Mutational analysis of a nanobody designed against a DUF3575 domain-containing protein

The target was a DUF3575 domain-containing protein from Aequorivita sp., and the site was a surface of β-strands bearing both hydrophobic and charged side chains.

Target sequence: MKQRMSFKAPIVLFFLLAINTLQANAQTESVIDSNNDSYITMNIFSPISVQNMSRWSVGYIQGINEKWKAGIDFGYGNETVSPFNFGHIDNKNYQLWEVRPELYYILDPARKTKKYFSAELFYINHSSIFRDGEYYTESDGKMAYDKLDYKREKYGFNLKYGFIIPFGKKLGMNVFTGAGLRIREVRFSNIVNPRIEDEEPDDDYFGANKHTTREGVAFGANFSLGCKLYFGL

Starting nanobody (VHH) sequence: EVQLVESGGGLVQPGGSLRLSCAASGFTFLLSVDSWVRQAPGKGLEWVSYIIIVSGRTNYADSVKGRFTISRDNSKNTLYLQMNSLRAEDTASYYCARATPLLGGKPVWGQGTLVTVSS

Backbone model:
Amino acid sequence: MKQRMSFKAPIVLFFLLAINTLQANAQTESVIDSNNDSYITMNIFSPISVQNMSRWSVGYIQGINEKWKAGIDFGYGNETVSPFNFGHIDNKNYQLWEVRPELYYILDPARKTKKYFSAELFYINHSSIFRDGEYYTESDGKMAYDKLDYKREKYGFNLKYGFIIPFGKKLGMNVFTGAGLRIREVRFSNIVNPRIEDEEPDDDYFGANKHTTREGVAFGANFSLGCKLYFGL
Amino acid sequence: EVQLVESGGGLVQPGGSLRLSCAASGFTFLLSVDSWVRQAPGKGLEWVSYIIIVSGRTNYADSVKGRFTISRDNSKNTLYLQMNSLRAEDTASYYCARATPLLGGKPVWGQGTLVTVSS
């Protein structure tokens, strides 16, 4: 049974509210500030990110003044729209969406190619259905199952350094690198036929690479390297 | 530095209620997790509940689900555990803890508060 996408009504409403807020702010700024440029962005190389499921993302960036820009990216992936398999997680029966608000500080606003620092916050919602697998508990050790609903949520930030490179008046590229921290929560639900396996449990409750077999919270570092095309509006 | 101080423990009858508090001093990093952990006499540590500070998302051990409620007052930097329908097996020292990804990620622990459920 296919799980319906978790970003139907409330996710669409979140996108619409974010767009309306950014558009309202842009109108206010354009009355006051002559540097009120705005951009639509698309991430071309999302699948290159280490430890991330494949996804497509689009974003919006609004100039506030000569030094500051604000933006928001929205991403979505599942096995149909983002079939690339660079990760270690089963790419079947997954749905992932994300939102990434970002604040940019432009280091050299007079130049054509802009250098910037930025702070990006992110939230990533990932759900999957796993079949014929195993998971671990503190009390019972290794458990087997026929089917399990998997939910992973990630909260974090990146501090980024990047370049906004124009290819003319309206088109260009945003290339960046960064690092940050994140918290990840994994939950299992709707477990079908759970049964104890007679094997030793794994040793680390907060293990970084064990998110498909252990529930709970884990901390980790992020690295970000990517490229987005942008189109000025 | 973060310091955690628990309060609110004591003697209560079975079926009763008790509210534990954990006052935190110092900076609160939003990518942190606050939790309650208990230790019954002569036994090991048992995780009770956690709350993810940035989102307010909570989770509970099966043994307390439906009876205990974890919460935070962000303005007071205080963690709470509301314990209802208490049972004898809930008798333990209760500790609050905060884990953060900063500086090695090691949890900070409080000193604990004793809860005794007895008629």

Residues were numbered sequentially along each chain, not by an antibody scheme. Initially, the binder's CDR1 and CDR3 lay against a largely hydrophobic patch that included target F157, L181, I183 and F219, while CDR2 met target Y155, V217 and the charged cluster of E153, E185 and R187. All structures were computer models, and all effects on binding were predicted from them rather than measured. Each variant was made from the best design so far, termed the working design.

(1) R57S+T58S in CDR2 strengthened predicted binding. Binder R57 had formed salt bridges with target E153 and E185, but lay close to the like charge of R187. S57 instead hydrogen-bonded to E185 and R187, and the backbone of binder S58 gained a hydrogen bond to R187. A small, neutral hydroxyl group may suit this mixture of charges, although the mutations were not tested separately. Both were carried forward.

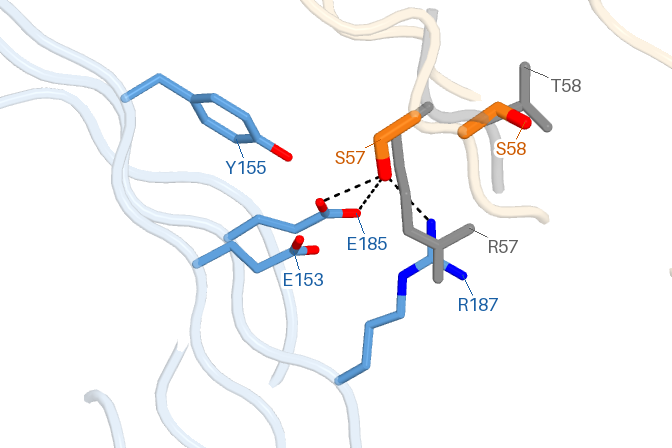
R57S+T58S beside target E153, Y155, E185 and R187, with old side chains in gray, new ones in orange and target residues in blue. Dashes in these pictures mark polar contacts in a single prediction; only those that persist from model to model count as bonds in the text.

(2) Once A99S was made in CDR3, the binder was predicted to grip the target far more loosely. Alanine had rested against target F219, whereas the more polar serine made no lasting contact. Binder L31 also lost target G156, and binder I52 lost target I183, suggesting a wider disturbance of packing. A99 was retained.

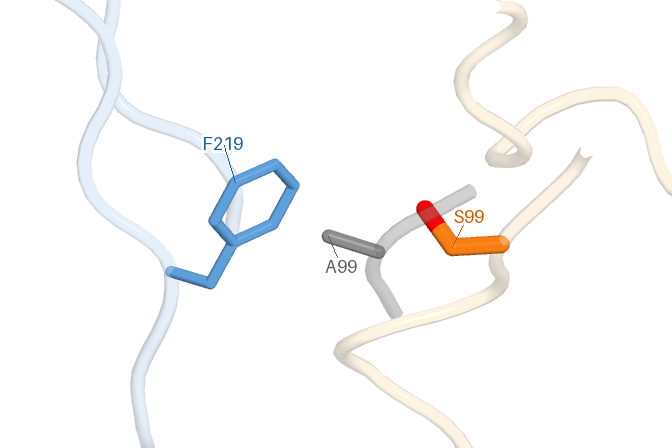
A99S with target F219.

(3) Computed affinity following L103N in CDR3 turned out higher. Neither leucine nor asparagine touched the target consistently, so the contacts did not explain the gain. N103 entered the working design.

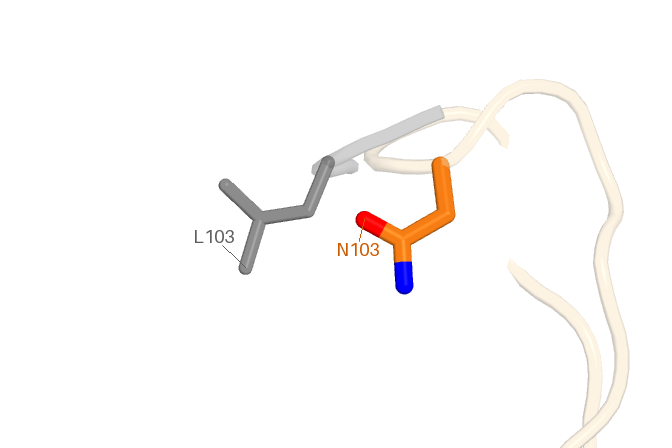
L103N, with the old binder superimposed on the new pose and no target residue near enough to draw.

(4) Following L30F+T100Y, the binder was expected to bind about as tightly as the working design. In CDR1, F30 reached target L121 and F157, where leucine had made no stable contact, while CDR3 position 100 only grazed target F219 before and after. The pose shifted and binder L31 gained target L181, but the added packing brought no net advantage. Neither mutation was kept.

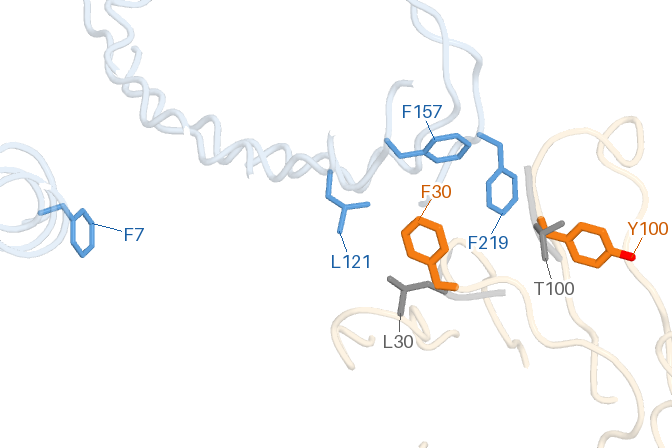
L30F+T100Y with target F7, L121, F157 and F219.

(5) S57D in CDR2 weakened modelled binding. Serine's hydrogen bonds to target E185 and R187 gave way to a salt bridge with R187, which placed a negative charge near target E153 and E185. Repulsion from these glutamates probably outweighed the new attraction, and S57 remained.

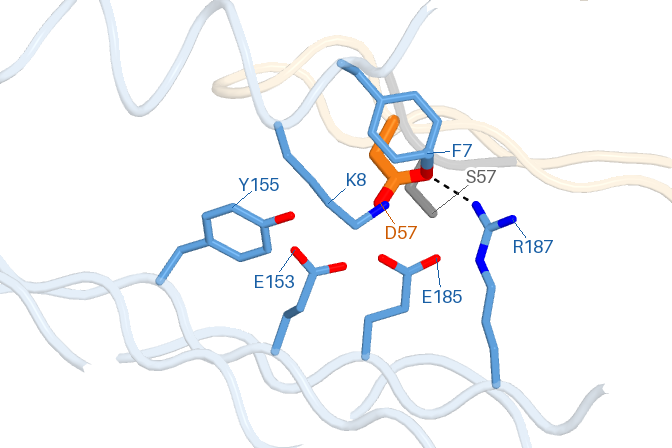
S57D among target E153, Y155, E185 and R187.

(6) With N59S+P101V in place, the predicted grip was about the same. In CDR2, the shorter serine gave up most of asparagine's contact with target R187. In CDR3, valine preserved proline's packing against target L181 and F219 and added R182 and I183, although binder L31 lost I183. Gains and losses may have cancelled, and the pair was not adopted.

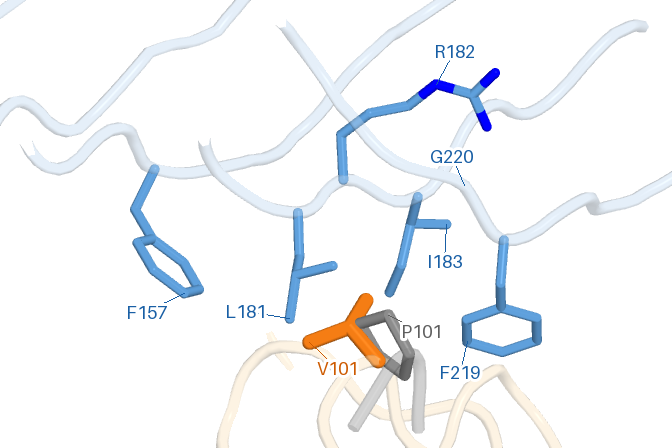
P101V with target L181, R182, I183 and F219.

(7) Predicted affinity after P101Y was lower. Tyrosine, like proline, lay against target L181 and F219; it also contacted G220 and hydrogen-bonded to the backbone of R182 and G220. Elsewhere, binder L31 gained target L181, but binder V33 lost target I183. The large ring may have made its contacts at the expense of neighboring packing, and proline was retained.

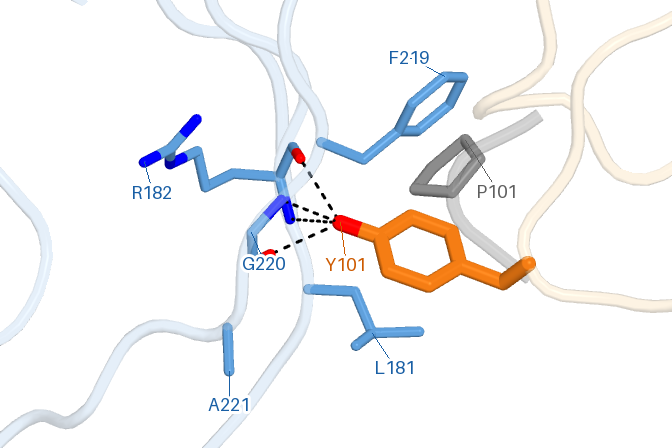
P101Y with target L181, R182, F219 and G220.

(8) Following V54I+S58T in CDR2, the binder was computed to bind about as tightly as before. Isoleucine met target Y155 as valine had, and the hydrogen bond from position 58 to target R187 survived, consistent with its backbone origin. New contacts from binder F29 to target F157 and from binder L31 to target L181 gave no evident benefit. The working design stood.

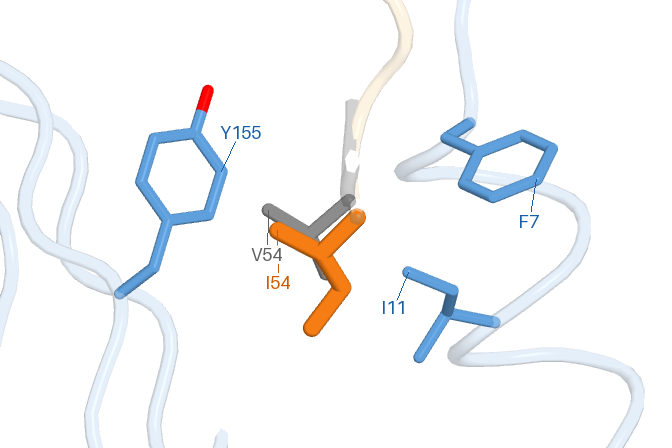
V54I with target F7, I11 and Y155.

(9) S57N+A99I, spanning CDR2 and CDR3, weakened predicted binding. N57 hydrogen-bonded to target E153 and E185, giving up serine's link to R187. I99 still contacted target F219, but binder V33 separated from target I183. Either the altered hydrogen bonding or the added bulk could have been responsible, and both mutations were discarded.

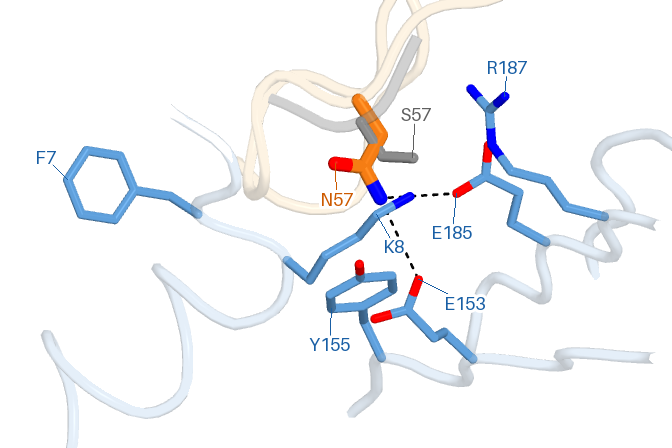
S57N among target E153, Y155, E185 and R187.

(10) Once F29W+P101F was introduced, the modelled grip loosened. In CDR1, tryptophan lost the marginal contact of F29 with target F157. In CDR3, F101 kept target L181 but lost F219, and binder V33 again lost target I183. The larger aromatic groups apparently fitted less well, though their effects could not be separated. Neither was kept.

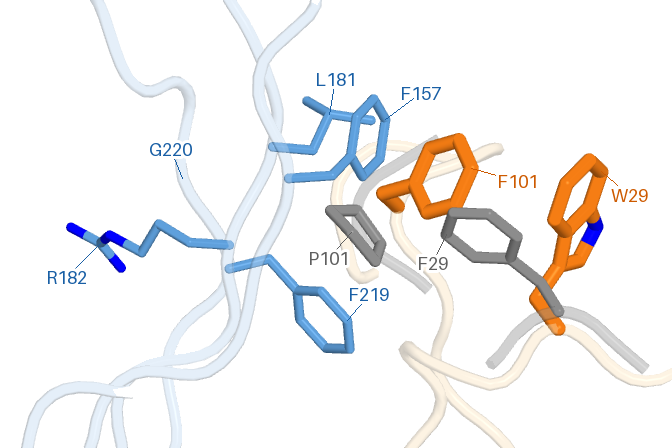
F29W+P101F with target F157, L181, R182, F219 and G220.

(11) Computed affinity following A99S, now made in the design carrying N103, was essentially unchanged. This time serine preserved alanine's contact with target F219. The contrast with variant 2 suggested that tolerance of serine depended on the rest of CDR3, or reflected variability in the modelling. A99 stayed.

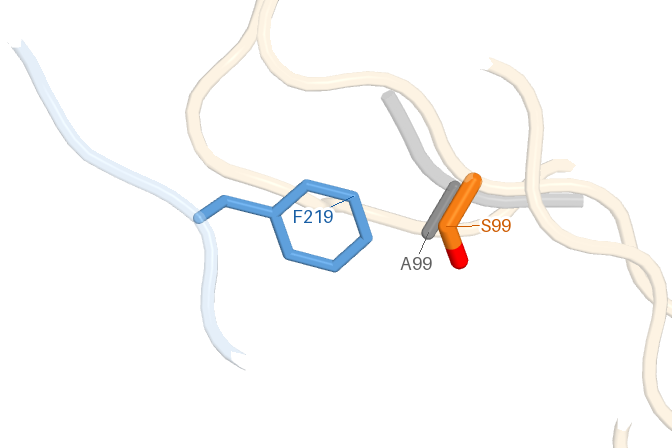
A99S beside target F219.

(12) Following V54Y+N59A in CDR2, the binder was expected to bind less tightly. Tyrosine lost valine's packing against target Y155, and alanine scarcely reached target R187, on which asparagine had rested. Binder F29 gained target F157 and binder L31 gained target L181 and R182, while binder V33 lost target I183. The losses seemingly dominated, and the variant was set aside.

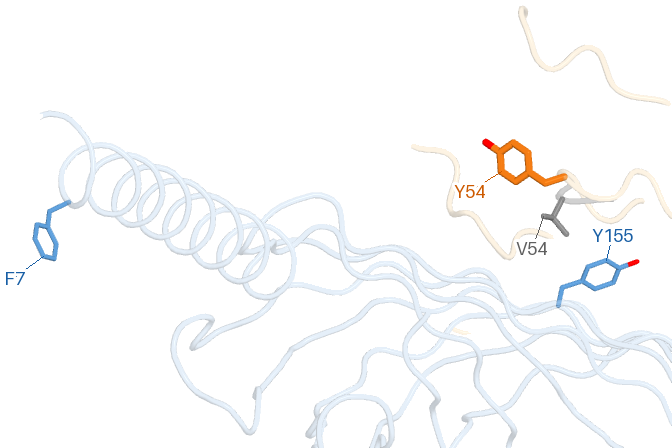
V54Y with target F7 and Y155.

(13) V54I alone left predicted binding much as it was, and was not adopted. Both β-branched side chains lay against target Y155, so the extra carbon appeared to add little. Read with variant 8, this implied that serine and threonine were nearly interchangeable at binder position 58, making R57S the likelier source of the gain in variant 1.

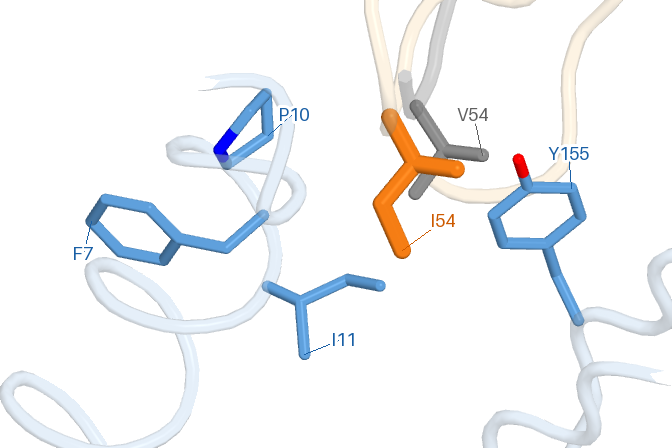
V54I with target F7, P10, I11 and Y155.

(14) Once L30F+D34E was made in CDR1, the binder was predicted to grip more tightly. Unlike leucine, F30 packed against target L121 and F157, while neither acidic residue at position 34 made a persistent contact. Aromatic packing on this hydrophobic surface was a plausible cause, but the same contacts had brought no gain alongside T100Y in variant 4, so L30F could not be credited alone. Both mutations were carried forward.

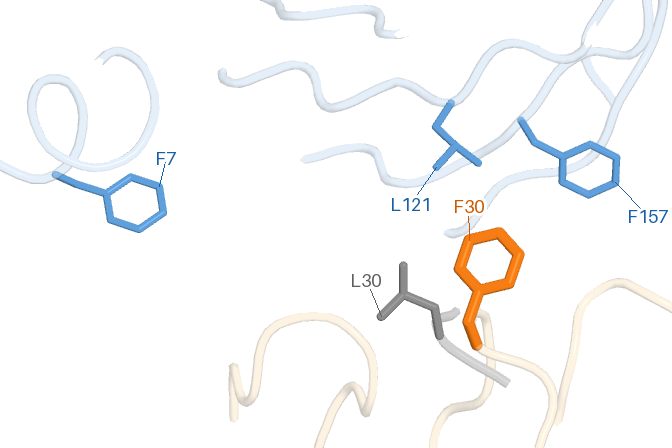
L30F with target F7, L121 and F157.

(15) Modelled affinity following Y50V+L102A turned out far lower. In CDR2, Y50 had hydrogen-bonded to target E185 and packed against E185 and V217, whereas valine engaged neither. In CDR3, alanine retained little of leucine's contact with target L181. A new contact between binder P101 and target R182 evidently did not compensate for shortening both side chains, and the pair was rejected.

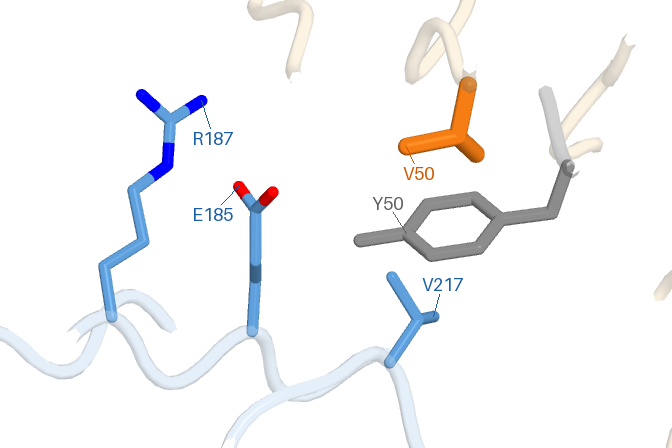
Y50V with target E185, R187 and V217.

(16) Following S57K+P101R, the binder was predicted to bind far less tightly. S57 had hydrogen-bonded to target E185 and R187, and P101 had rested on target L181 and F219. The variant could not be placed reliably on the target, so its contacts were unknown. Lysine near R187 and arginine on a hydrophobic patch were both plausible liabilities, and neither was kept.

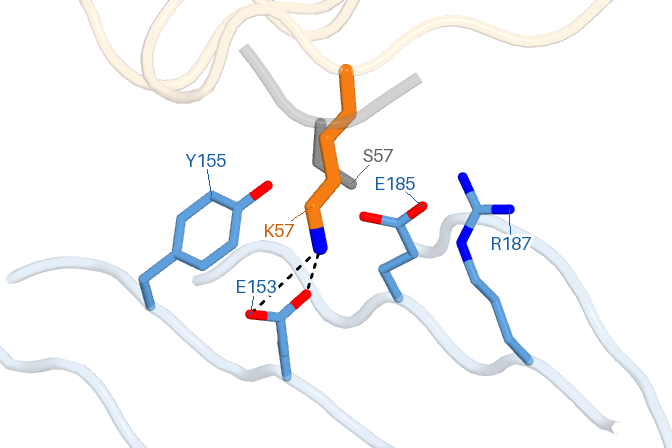
S57K with target E153, Y155, E185 and R187.

The best design overall was variant 14, which carried L30F+D34E+R57S+T58S+L103N relative to the start. Its predicted binding was far stronger than that of the starting nanobody, and its interface was modelled with confidence.

Final sequence: EVQLVESGGGLVQPGGSLRLSCAASGFTFFLSVESWVRQAPGKGLEWVSYIIIVSGSSNYADSVKGRFTISRDNSKNTLYLQMNSLRAEDTASYYCARATPLNGGKPVWGQGTLVTVSS

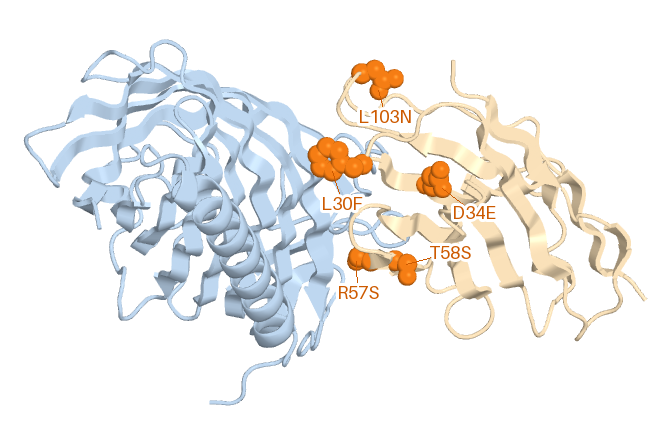
The whole final complex, with the target in pale blue, the binder in pale orange and side chains differing from the start as orange spheres.

Taken together, the predictions favored a binder that covered the hydrophobic strands with closely fitting nonpolar side chains. In CDR1, F30 lay on target L121 and F157, L31 on target Y155, G156, F157 and I183, and V33 on target I183 and F219. In CDR3, small A99 and compact P101 met target F219, while P101 and L102 covered target L181. Valine at position 101 appeared tolerable, but variants with an aromatic residue or arginine there fared worse, as did every variant that lost the contact between binder V33 and target I183. Away from the interface, asparagine was preferred to leucine at position 103.

In CDR2, the predictions favored neutral hydrogen bonding to the charged cluster: Y50 to target E185, S57 to target E185 and R187, and the backbone of position 58 to R187, with binder N59 packed alongside. Target Y155 was well served by binder I52, valine or isoleucine at position 54, and the hydroxyl of S55. The results argued against a charge of either sign at position 57, against shortening Y50 and L102 together, and against adding bulk that won new contacts at the cost of existing packing.